# Editing a minibinder against 8-oxo-dGTP diphosphatase

The target is 8-oxo-dGTP diphosphatase from Planctomycetota.

Target sequence: MPADKKIAVAVVLQSGCVLAGIRSDTAAECPGAYEFPGGKVEPHENPNQAAARECLEETGIEIDVGPIIDRSFFENETGFTEILFFSGSVRQHSFALPPFFWLPIDALRRELFPAANRRVLNVLLAFQGGSLPPRFQG

Starting binder: MREELIELARKYLEEIAEAPAFEAAKLHNEFVEKLKEKGVGSKKQVEELEKLADEIAEILDKKGLKKQKNQLIIFASALKHEFEQQ

Backbone model:
């Protein structure tokens, strides 16, 4: 079934940290959960452009978008949604806008994030004691 | 670090541990900005902040406040990272 909408998410790594934020305590879904920057792909852009735009809008950080590292699909009452997870690298080091911050991967725990992020978290946790995965390097 | 700065840091770290996660992230960002304004960034200063966070984490652990301890550990590690990216 073709997707009715696409979500683009940026998984941005720098120096052993991932760019993460925390949902509002009053959020309708998963209040207080950790999340990566991202949002709906708009009609006039490609998913990679959406990942960069959403990251800049939400965190203030400009990124170069790399390859897709994971794809998820889910179905709800309104239809079929595709979530595209892109690697990202920073153009310039900068301080993230709250509630986003640089989360050290060695402090990362799976239960902090919603289930949709599971495979991405497994990739990050597999490399927590070593080098970044090749697809995050370019 | 001067005693006023140590007391400021203690207040921030204690609030970060106890606040809801969303508010803790906001307090973390405020704390980093304030430390930069006061010229904090030396290796010795960062090590002093780590020691202070470890002291607070130990107190939380002894009280059985594991959620608060874990949250403090996350943000203390993030704080260290912010000043090691010089």
């Amino acid at each position: 079934m073709p997707a009715d909408k696409k979500i683009a998410v940026a998984v941005v790594l720098q120096s052993g940290c991932v760019l993460a934020g925390i949902r509002s305590d009053t959020a309708a879904e998963c209040p207080g959960a950790y999340e990566f920057p991202g949002g709906k792909v708009e009609p006039h852009e490609n998913p990679n452009q959406a990942a960069a735009r959403e990251c800049l809008e939400e965190t203030g950080i400009e990124i170069d978008v790399g390859p897709i590292i994971d794809r998820s699909f889910f179905e709800n009452e309104t239809g079929f949604t595709e979530i595209l997870f892109f690697s990202g690298s920073v153009r310039q080091h900068s301080f993230a806008l709250p509630p986003f911050f640089w989360l050290p991967i060695d402090a990362l725990r799976r239960e902090l994030f919603p289930a949709a992020n599971r495979r991405v978290l497994n990739v990050l946790l597999a490399f927590q004691g070593g080098s970044l995965p090749p697809r995050f390097q370019g | 670090m001067r005693e006023e700065l140590i007391e400021l840091a203690r207040k921030y770290l204690e609030e970060i541990a106890e606040a809801p996660a969303f508010e803790a992230a906001k307090l973390h960002n405020e704390f980093v900005e304030k430390l930069k304004e006061k010229g904090v960034g030396s290796k010795k200063q960062v090590e002093e902040l780590e020691k202070l966070a470890d002291e607070i984490a130990e107190i939380l652990d002894k009280k059985g406040l594991k959620k608060q301890k874990n949250q403090l550990i996350i943000f203390a590690s993030a704080l260290k990272h912010e000043f090691e990216q010089q």

Every structure and effect here is predicted, and none rests on a binding measurement.

## Alanine 21 to glycine, asparagine 70 to glutamate, glutamine 85 to histidine

Problem. Binder Ala21 touches target Ile22, Asn70 is free, and Gln85 hydrogen-bonds to target Ser15 beside His93. How does this mutant fare?

Solution. It is computed to be favorable and becomes the parent sequence. His85 packs against Ser15, Gly21 grazes Ile22, and Glu70 has no steady partner. These contacts leave the gain unexplained.

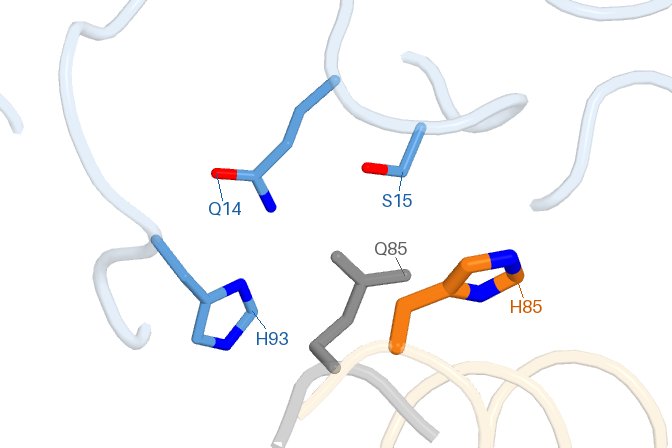
Glutamine 85 (gray) to histidine (orange), with target Gln14, Ser15 and His93 (blue). Each close-up shows one of several predicted models, with close polar atoms joined by dashes; the description keeps to bonds found in a majority of the models.

## Phenylalanine 22 to leucine, phenylalanine 75 to tyrosine, glutamate 82 to leucine

Problem. Binder Phe22 covers target Arg23, Ser24 and Pro99, Phe75 meets target Ile22 and Phe101, and Glu82 grazes target Phe95. What happens?

Solution. The mutant is computed to be strongly unfavorable, with no reliable placement. Losing the flat ring at binder position 22 may contribute.

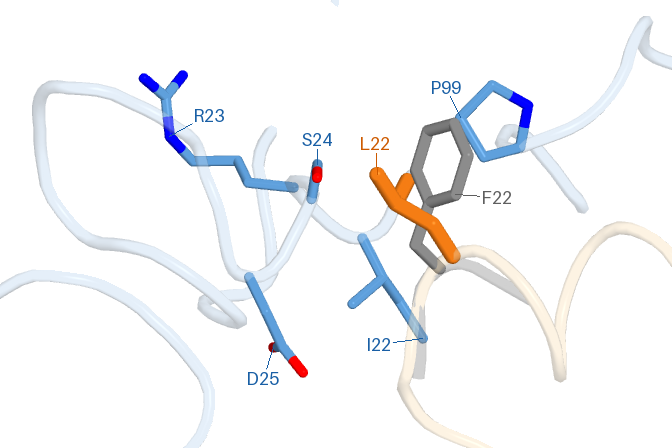
Phenylalanine 22 to leucine, overlaid on the parent pose near target Arg23, Ser24 and Pro99.

## Lysine 36 to glutamine, glutamate 70 to tyrosine, alanine 78 to glycine, glutamate 82 to aspartate

Problem. Binder Lys36 and Glu70 lack steady partners, Ala78 touches target Phe101 and Pro104, and Glu82 grazes target Phe95. Better or worse?

Solution. These edits are computed to be very unfavorable, although Tyr70 bonds to target Ala107's backbone and Gln36 and Asp82 reach Phe95. Gly78 gives up packing and may loosen its helix.

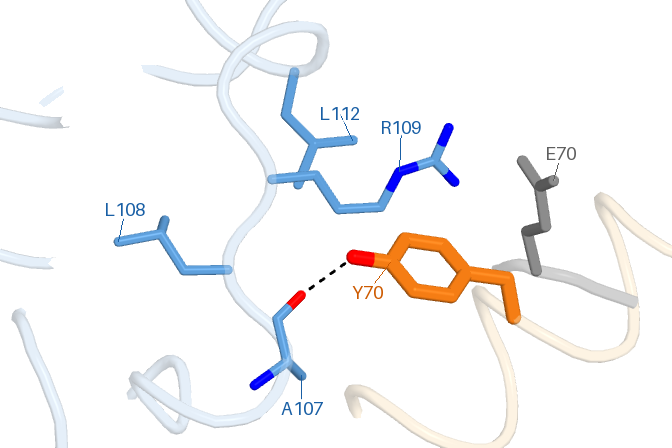
Glutamate 70 to tyrosine, with target Ala107, Arg109 and Leu112.

## Phenylalanine 75 to lysine, serine 77 to tyrosine, glutamate 82 to isoleucine

Problem. Binder Phe75 meets target Ile22 and Phe101, while Ser77 and Glu82 skim target Pro104 and Phe95, respectively. What follows?

Solution. Computed to be highly unfavorable, this mutant has no dependable pose. Lysine's charge plausibly suits the hydrophobic patch poorly.

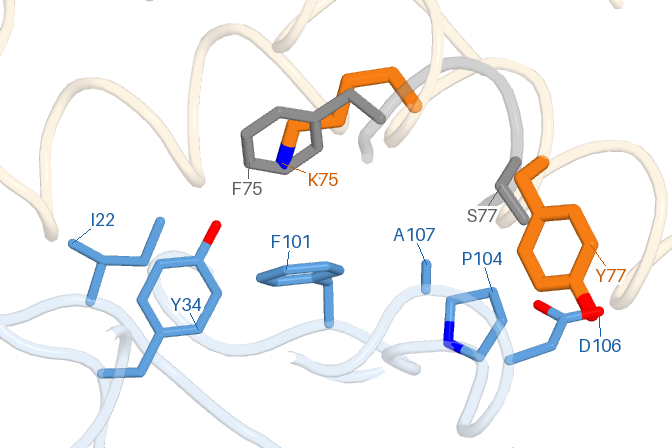
Phenylalanine 75 to lysine and serine 77 to tyrosine, overlaid on the parent pose near target Phe101 and Pro104.

## Lysine 26 to arginine, glutamate 33 to glutamine, alanine 78 to isoleucine

Problem. Binder Lys26 touches target Pro98, Glu33 target Phe95, and Ala78 target Phe101 and Pro104. Does the mutant help?

Solution. It is computed to be roughly neutral, so the parent sequence stays. Ile78 packs against target Phe101 and Leu103, perhaps offsetting the contacts Arg26 and Gln33 surrender.

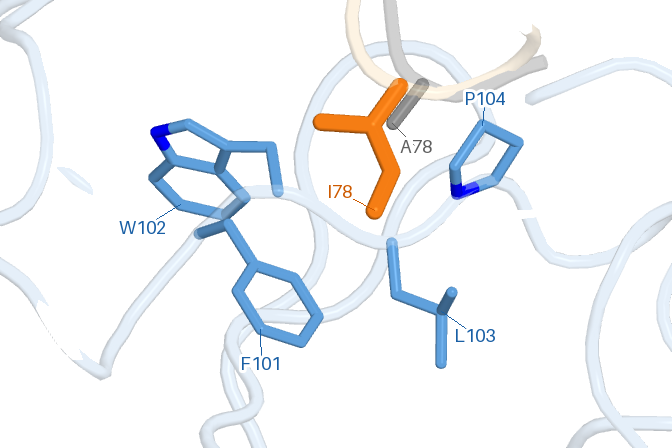
Alanine 78 to isoleucine, with target Phe101, Leu103 and Pro104.

## Glycine 21 to tyrosine, phenylalanine 22 to alanine, phenylalanine 75 to valine

Problem. Binder Gly21 and Phe75 border target Ile22, and Phe22 covers target Arg23, Ser24 and Pro99. What does redistributing bulk do?

Solution. The effect is computed to be severely unfavorable, leaving the pose uncertain. Removing two rings probably strips away packing that Tyr21 cannot replace.

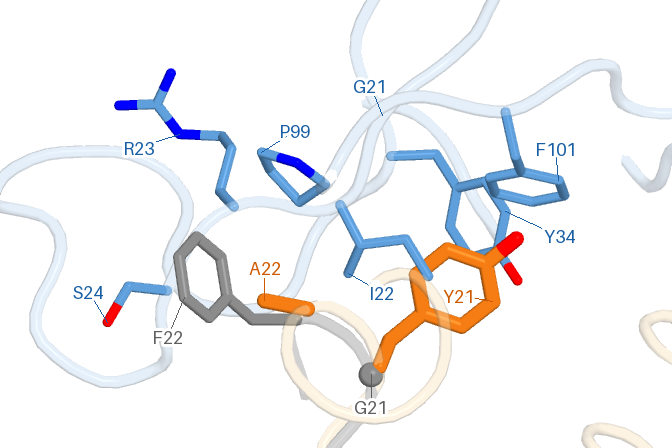
Glycine 21 to tyrosine and phenylalanine 22 to alanine, overlaid on the parent pose near target Ile22 and Pro99.

## Glycine 21 to serine, asparagine 29 to arginine, serine 77 to valine, glutamate 82 to glutamine

Problem. Binder Asn29 bonds to the backbone of target Ala96 and Phe100, while Gly21, Ser77 and Glu82 make only glancing contacts. Which way does this go?

Solution. The mutant is computed to be strongly unfavorable. All four new residues touch the target, but Arg29 keeps only the Ala96 bond and may be too long for this loop.

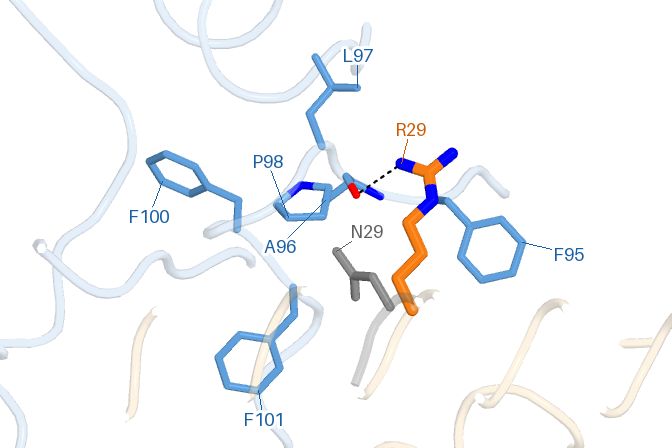
Asparagine 29 to arginine, with target Phe95, Ala96 and Phe100.

## Phenylalanine 22 to lysine, serine 77 to glycine, alanine 78 to phenylalanine, histidine 85 to glutamate

Problem. Binder Phe22 touches target Pro99, Ser77 and Ala78 border target Pro104, and His85 meets target Ser15. What results?

Solution. No trustworthy pose emerges, and the combination is computed to be very unfavorable. Ring loss at binder position 22 or crowding at 78 could be responsible.

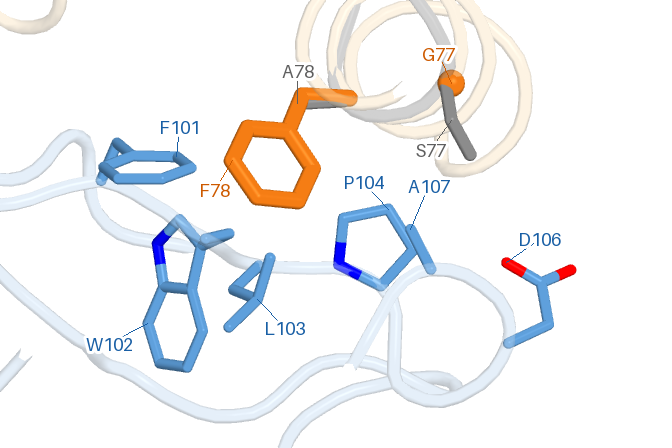
Alanine 78 to phenylalanine and serine 77 to glycine, overlaid on the parent pose near target Phe101 and Pro104.

## Glycine 21 to aspartate, asparagine 29 to arginine, glutamine 86 to lysine

Problem. Binder Gly21 grazes target Ile22, Asn29 bonds to target Ala96 and Phe100, and Gln86 is free. How do these edits compare?

Solution. They are computed to be highly unfavorable. Arg29 loses both backbone bonds, and Asp21 puts a charge against hydrophobic Ile22. Either may be costly.

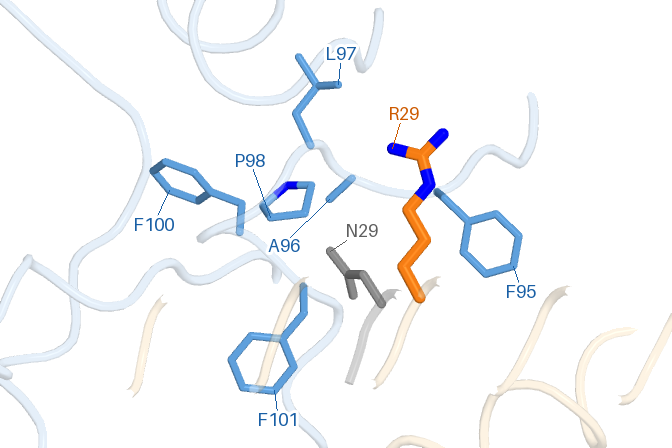
Asparagine 29 to arginine, beside target Phe95, Pro98 and Phe100.

## Phenylalanine 22 to histidine, isoleucine 73 to tyrosine, alanine 78 to serine, phenylalanine 83 to leucine

Problem. Binder Phe22 covers target Arg23, Ser24 and Pro99, Ala78 touches target Phe101 and Pro104, and Ile73 and Phe83 lack partners. What is the effect?

Solution. This mutant is computed to be favorable and becomes the parent sequence. His22 retains the packing and bonds to the backbone of target Ile22 and Ser24, while Ser78 bonds to that of target Trp102. Both probably help by satisfying exposed backbone groups, though neither edit is tested alone.

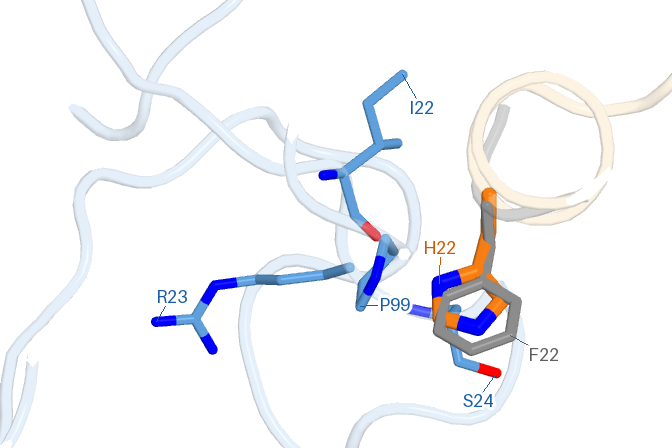
Phenylalanine 22 to histidine, with target Ile22, Arg23, Ser24 and Pro99.

## Glutamate 70 to alanine, glutamate 82 to arginine, histidine 85 to methionine

Problem. Binder Glu70 now forms a salt bridge with target Arg109, Glu82 bonds to target Ala96's backbone, and His85 bonds to target Ser15. What changes?

Solution. The outcome is computed to be strongly unfavorable. Met85 still touches Ser15, but all three polar links disappear, which likely explains the decline.

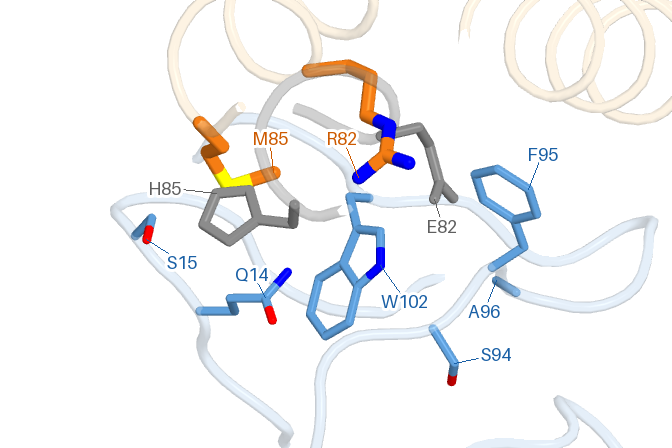
Glutamate 82 to arginine and histidine 85 to methionine, with target Ser15, Phe95 and Ala96.

## Asparagine 29 to glycine, valine 32 to leucine, lysine 36 to histidine

Problem. Binder Asn29 bonds to target Ala96, Val32 packs against target Phe95, and Lys36 skims that ring. Better or worse?

Solution. Computed to be favorable, this mutant becomes the parent sequence. Gly29 forfeits the bond, but binder Leu32, His36 and Gln86 surround Phe95, and binder Ala25 and His28 reach target Phe101. Glycine may allow a closer fit.

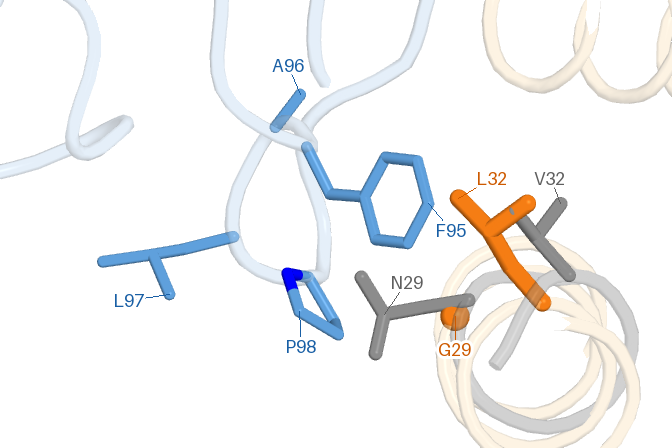
Asparagine 29 to glycine and valine 32 to leucine, with target Phe95, Ala96 and Pro98.

## Glycine 21 to valine, leucine 32 to methionine, serine 78 to methionine, glutamate 82 to threonine

Problem. Binder Gly21 grazes target Ile22 and Leu32 touches target Phe95. Ser78 bonds to target Trp102, and Glu82 to target His93 and Ala96. What follows?

Solution. The edits are computed to be severely unfavorable, with no convincing placement. Methionine cannot supply serine's hydroxyl, and threonine probably lacks glutamate's reach.

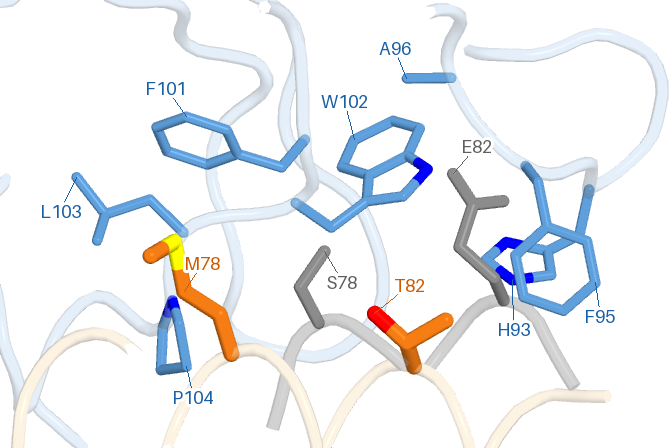
Serine 78 to methionine and glutamate 82 to threonine, overlaid on the parent pose near target His93, Ala96 and Trp102.

## Histidine 28 to arginine, isoleucine 74 to valine, glutamate 82 to phenylalanine

Problem. Binder His28 and Ile74 share target Phe101, and Glu82 bonds to target His93 and Ala96. How does the mutant fare?

Solution. Its pose is unresolved, and it is computed to be very unfavorable. Valine may cover Phe101 less well, while phenylalanine cannot reproduce glutamate's bonds.

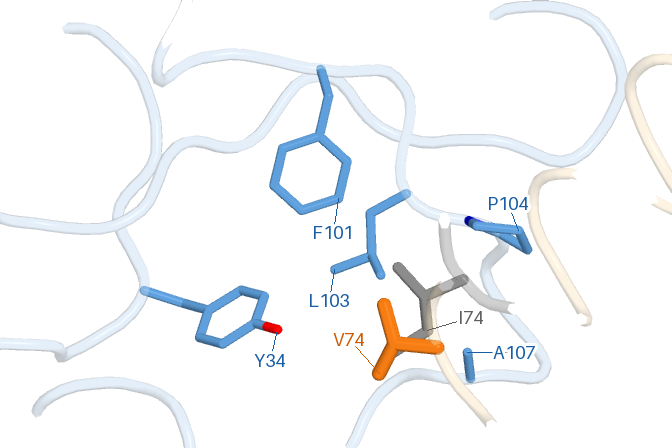
Isoleucine 74 to valine, overlaid on the parent pose near target Phe101, Leu103 and Ala107.

## Alanine 25 to valine, histidine 36 to tyrosine, histidine 81 to tyrosine, glutamate 82 to glutamine

Problem. Binder Ala25 touches target Pro99 and Phe101, His36 and Glu82 flank target Phe95, and His81 bonds to target Gln14. What happens?

Solution. This set is computed to be highly unfavorable. The binder shifts, Tyr81 meets target Asp106, and the other edited residues lose steady contact. Added bulk may prevent the earlier fit.

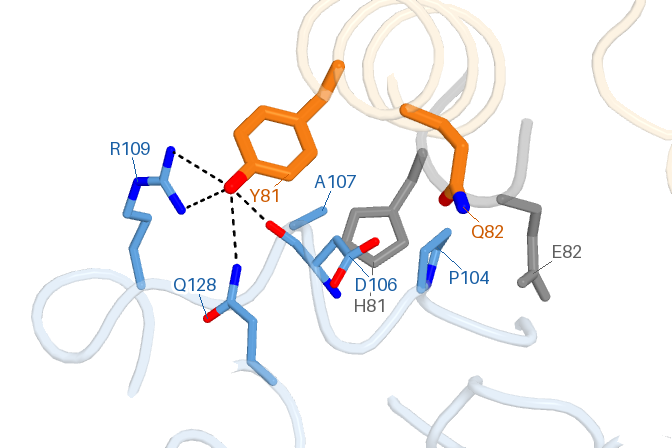
Histidine 81 to tyrosine and glutamate 82 to glutamine, with the old binder overlaid on the new pose near target Pro104 and Asp106.

## Arginine 2 to serine, glutamate 18 to alanine, histidine 22 to tyrosine, glutamate 82 to serine

Problem. Binder Arg2 and Glu18 lack partners. His22 bonds to target Ile22 and Ser24, and Glu82 to target His93 and Ala96. What results?

Solution. The mutant is computed to be about neutral and is not kept. Those bonds vanish, but Tyr22 preserves the ring packing. Binder Tyr73 gains a bond to target Asp106, possibly compensating.

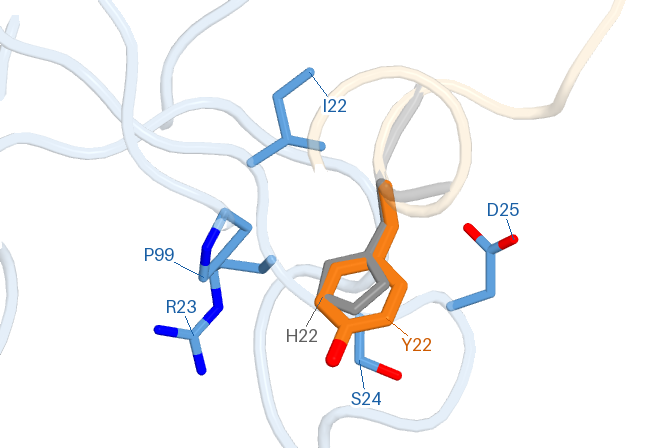
Histidine 22 to tyrosine, with target Ile22, Ser24 and Pro99.

## Glycine 29 to methionine, leucine 32 to isoleucine, histidine 81 to asparagine

Problem. Binder Gly29 grazes target Pro98, Leu32 touches target Phe95, and His81 meets target Gln14, Cys17 and Trp102. Does this help?

Solution. It is computed to be unfavorable. Asn81 bonds to target Ser15's backbone but leaves Gln14 and Trp102. Met29 adds packing yet may displace its helix, since binder His22 loses both backbone bonds.

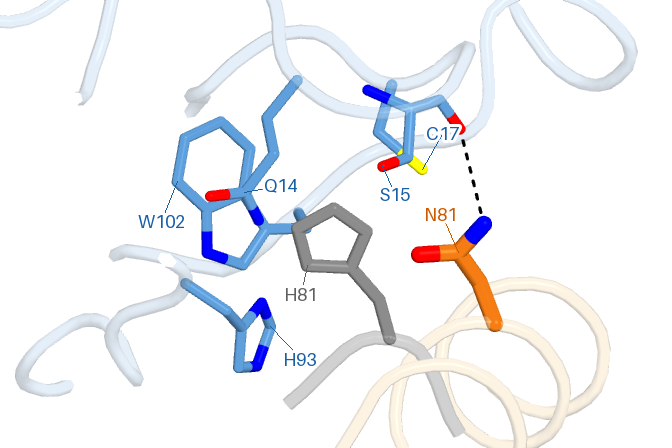
Histidine 81 to asparagine, with target Gln14, Ser15, Cys17 and Trp102.

## Leucine 32 to methionine, histidine 36 to arginine, isoleucine 74 to methionine, glutamate 82 to asparagine

Problem. Binder Leu32, His36 and Glu82 surround target Phe95, and Ile74 touches target Phe101, Leu103 and Ala107. What is the effect?

Solution. Although Met74 also reaches target Tyr34, the mutant is computed to be strongly unfavorable. Asn82 loses glutamate's hydrogen bonds, and binder His28 and Ser78 leave Phe101, suggesting a looser fit.

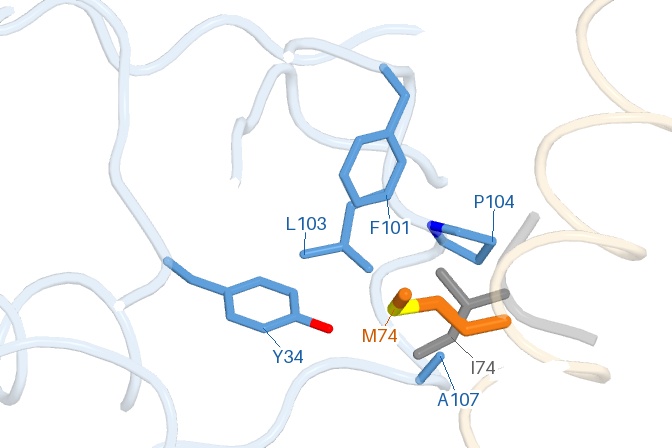
Isoleucine 74 to methionine, with target Tyr34, Phe101, Leu103 and Ala107.

## What the target wants

The best design carries binder Gly21, His22, Gly29, Leu32, His36, Glu70, Tyr73, Ser78, Leu83 and His85. It is computed to be far more favorable than the start, with a confidently modelled interface.

Final binder: MREELIELARKYLEEIAEAPGHEAAKLHGEFLEKLHEKGVGSKKQVEELEKLADEIAEILDKKGLKKQKEQLYIFASSLKHELEHQ

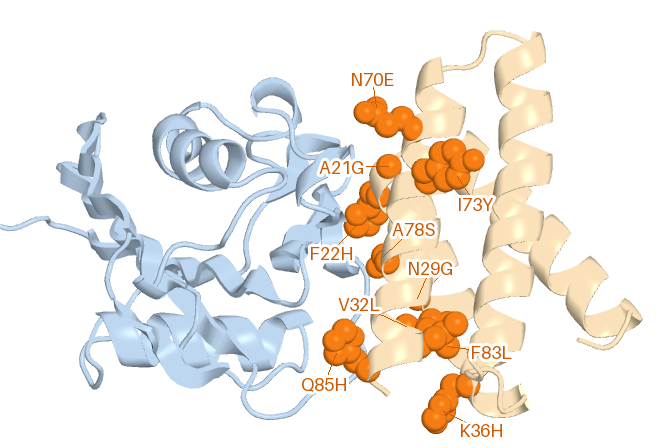
The final complex, with the target pale blue, the binder pale orange and changed side chains as orange spheres.

The predictions favor enclosing two target rings: Phe95 with binder Leu32, His36 and Glu82, and Phe101 with binder Ala25, His28, Ile74 and Phe75. They also favor a ring at binder position 22 and small residues at 21 and 29.

Polar links complete the modelled fit: binder Glu70 to target Arg109, Ser78 to target Trp102's backbone, His81 to target Gln14, and His85 to target Ser15. Binder Glu82, bonded to target His93 and Ala96, looks worth keeping, although a mutant with serine there holds level.

The predictions discourage arginine at binder position 29, ring loss at 22 and replacing Phe75. Because the edits come in groups, each of these preferences is an inference.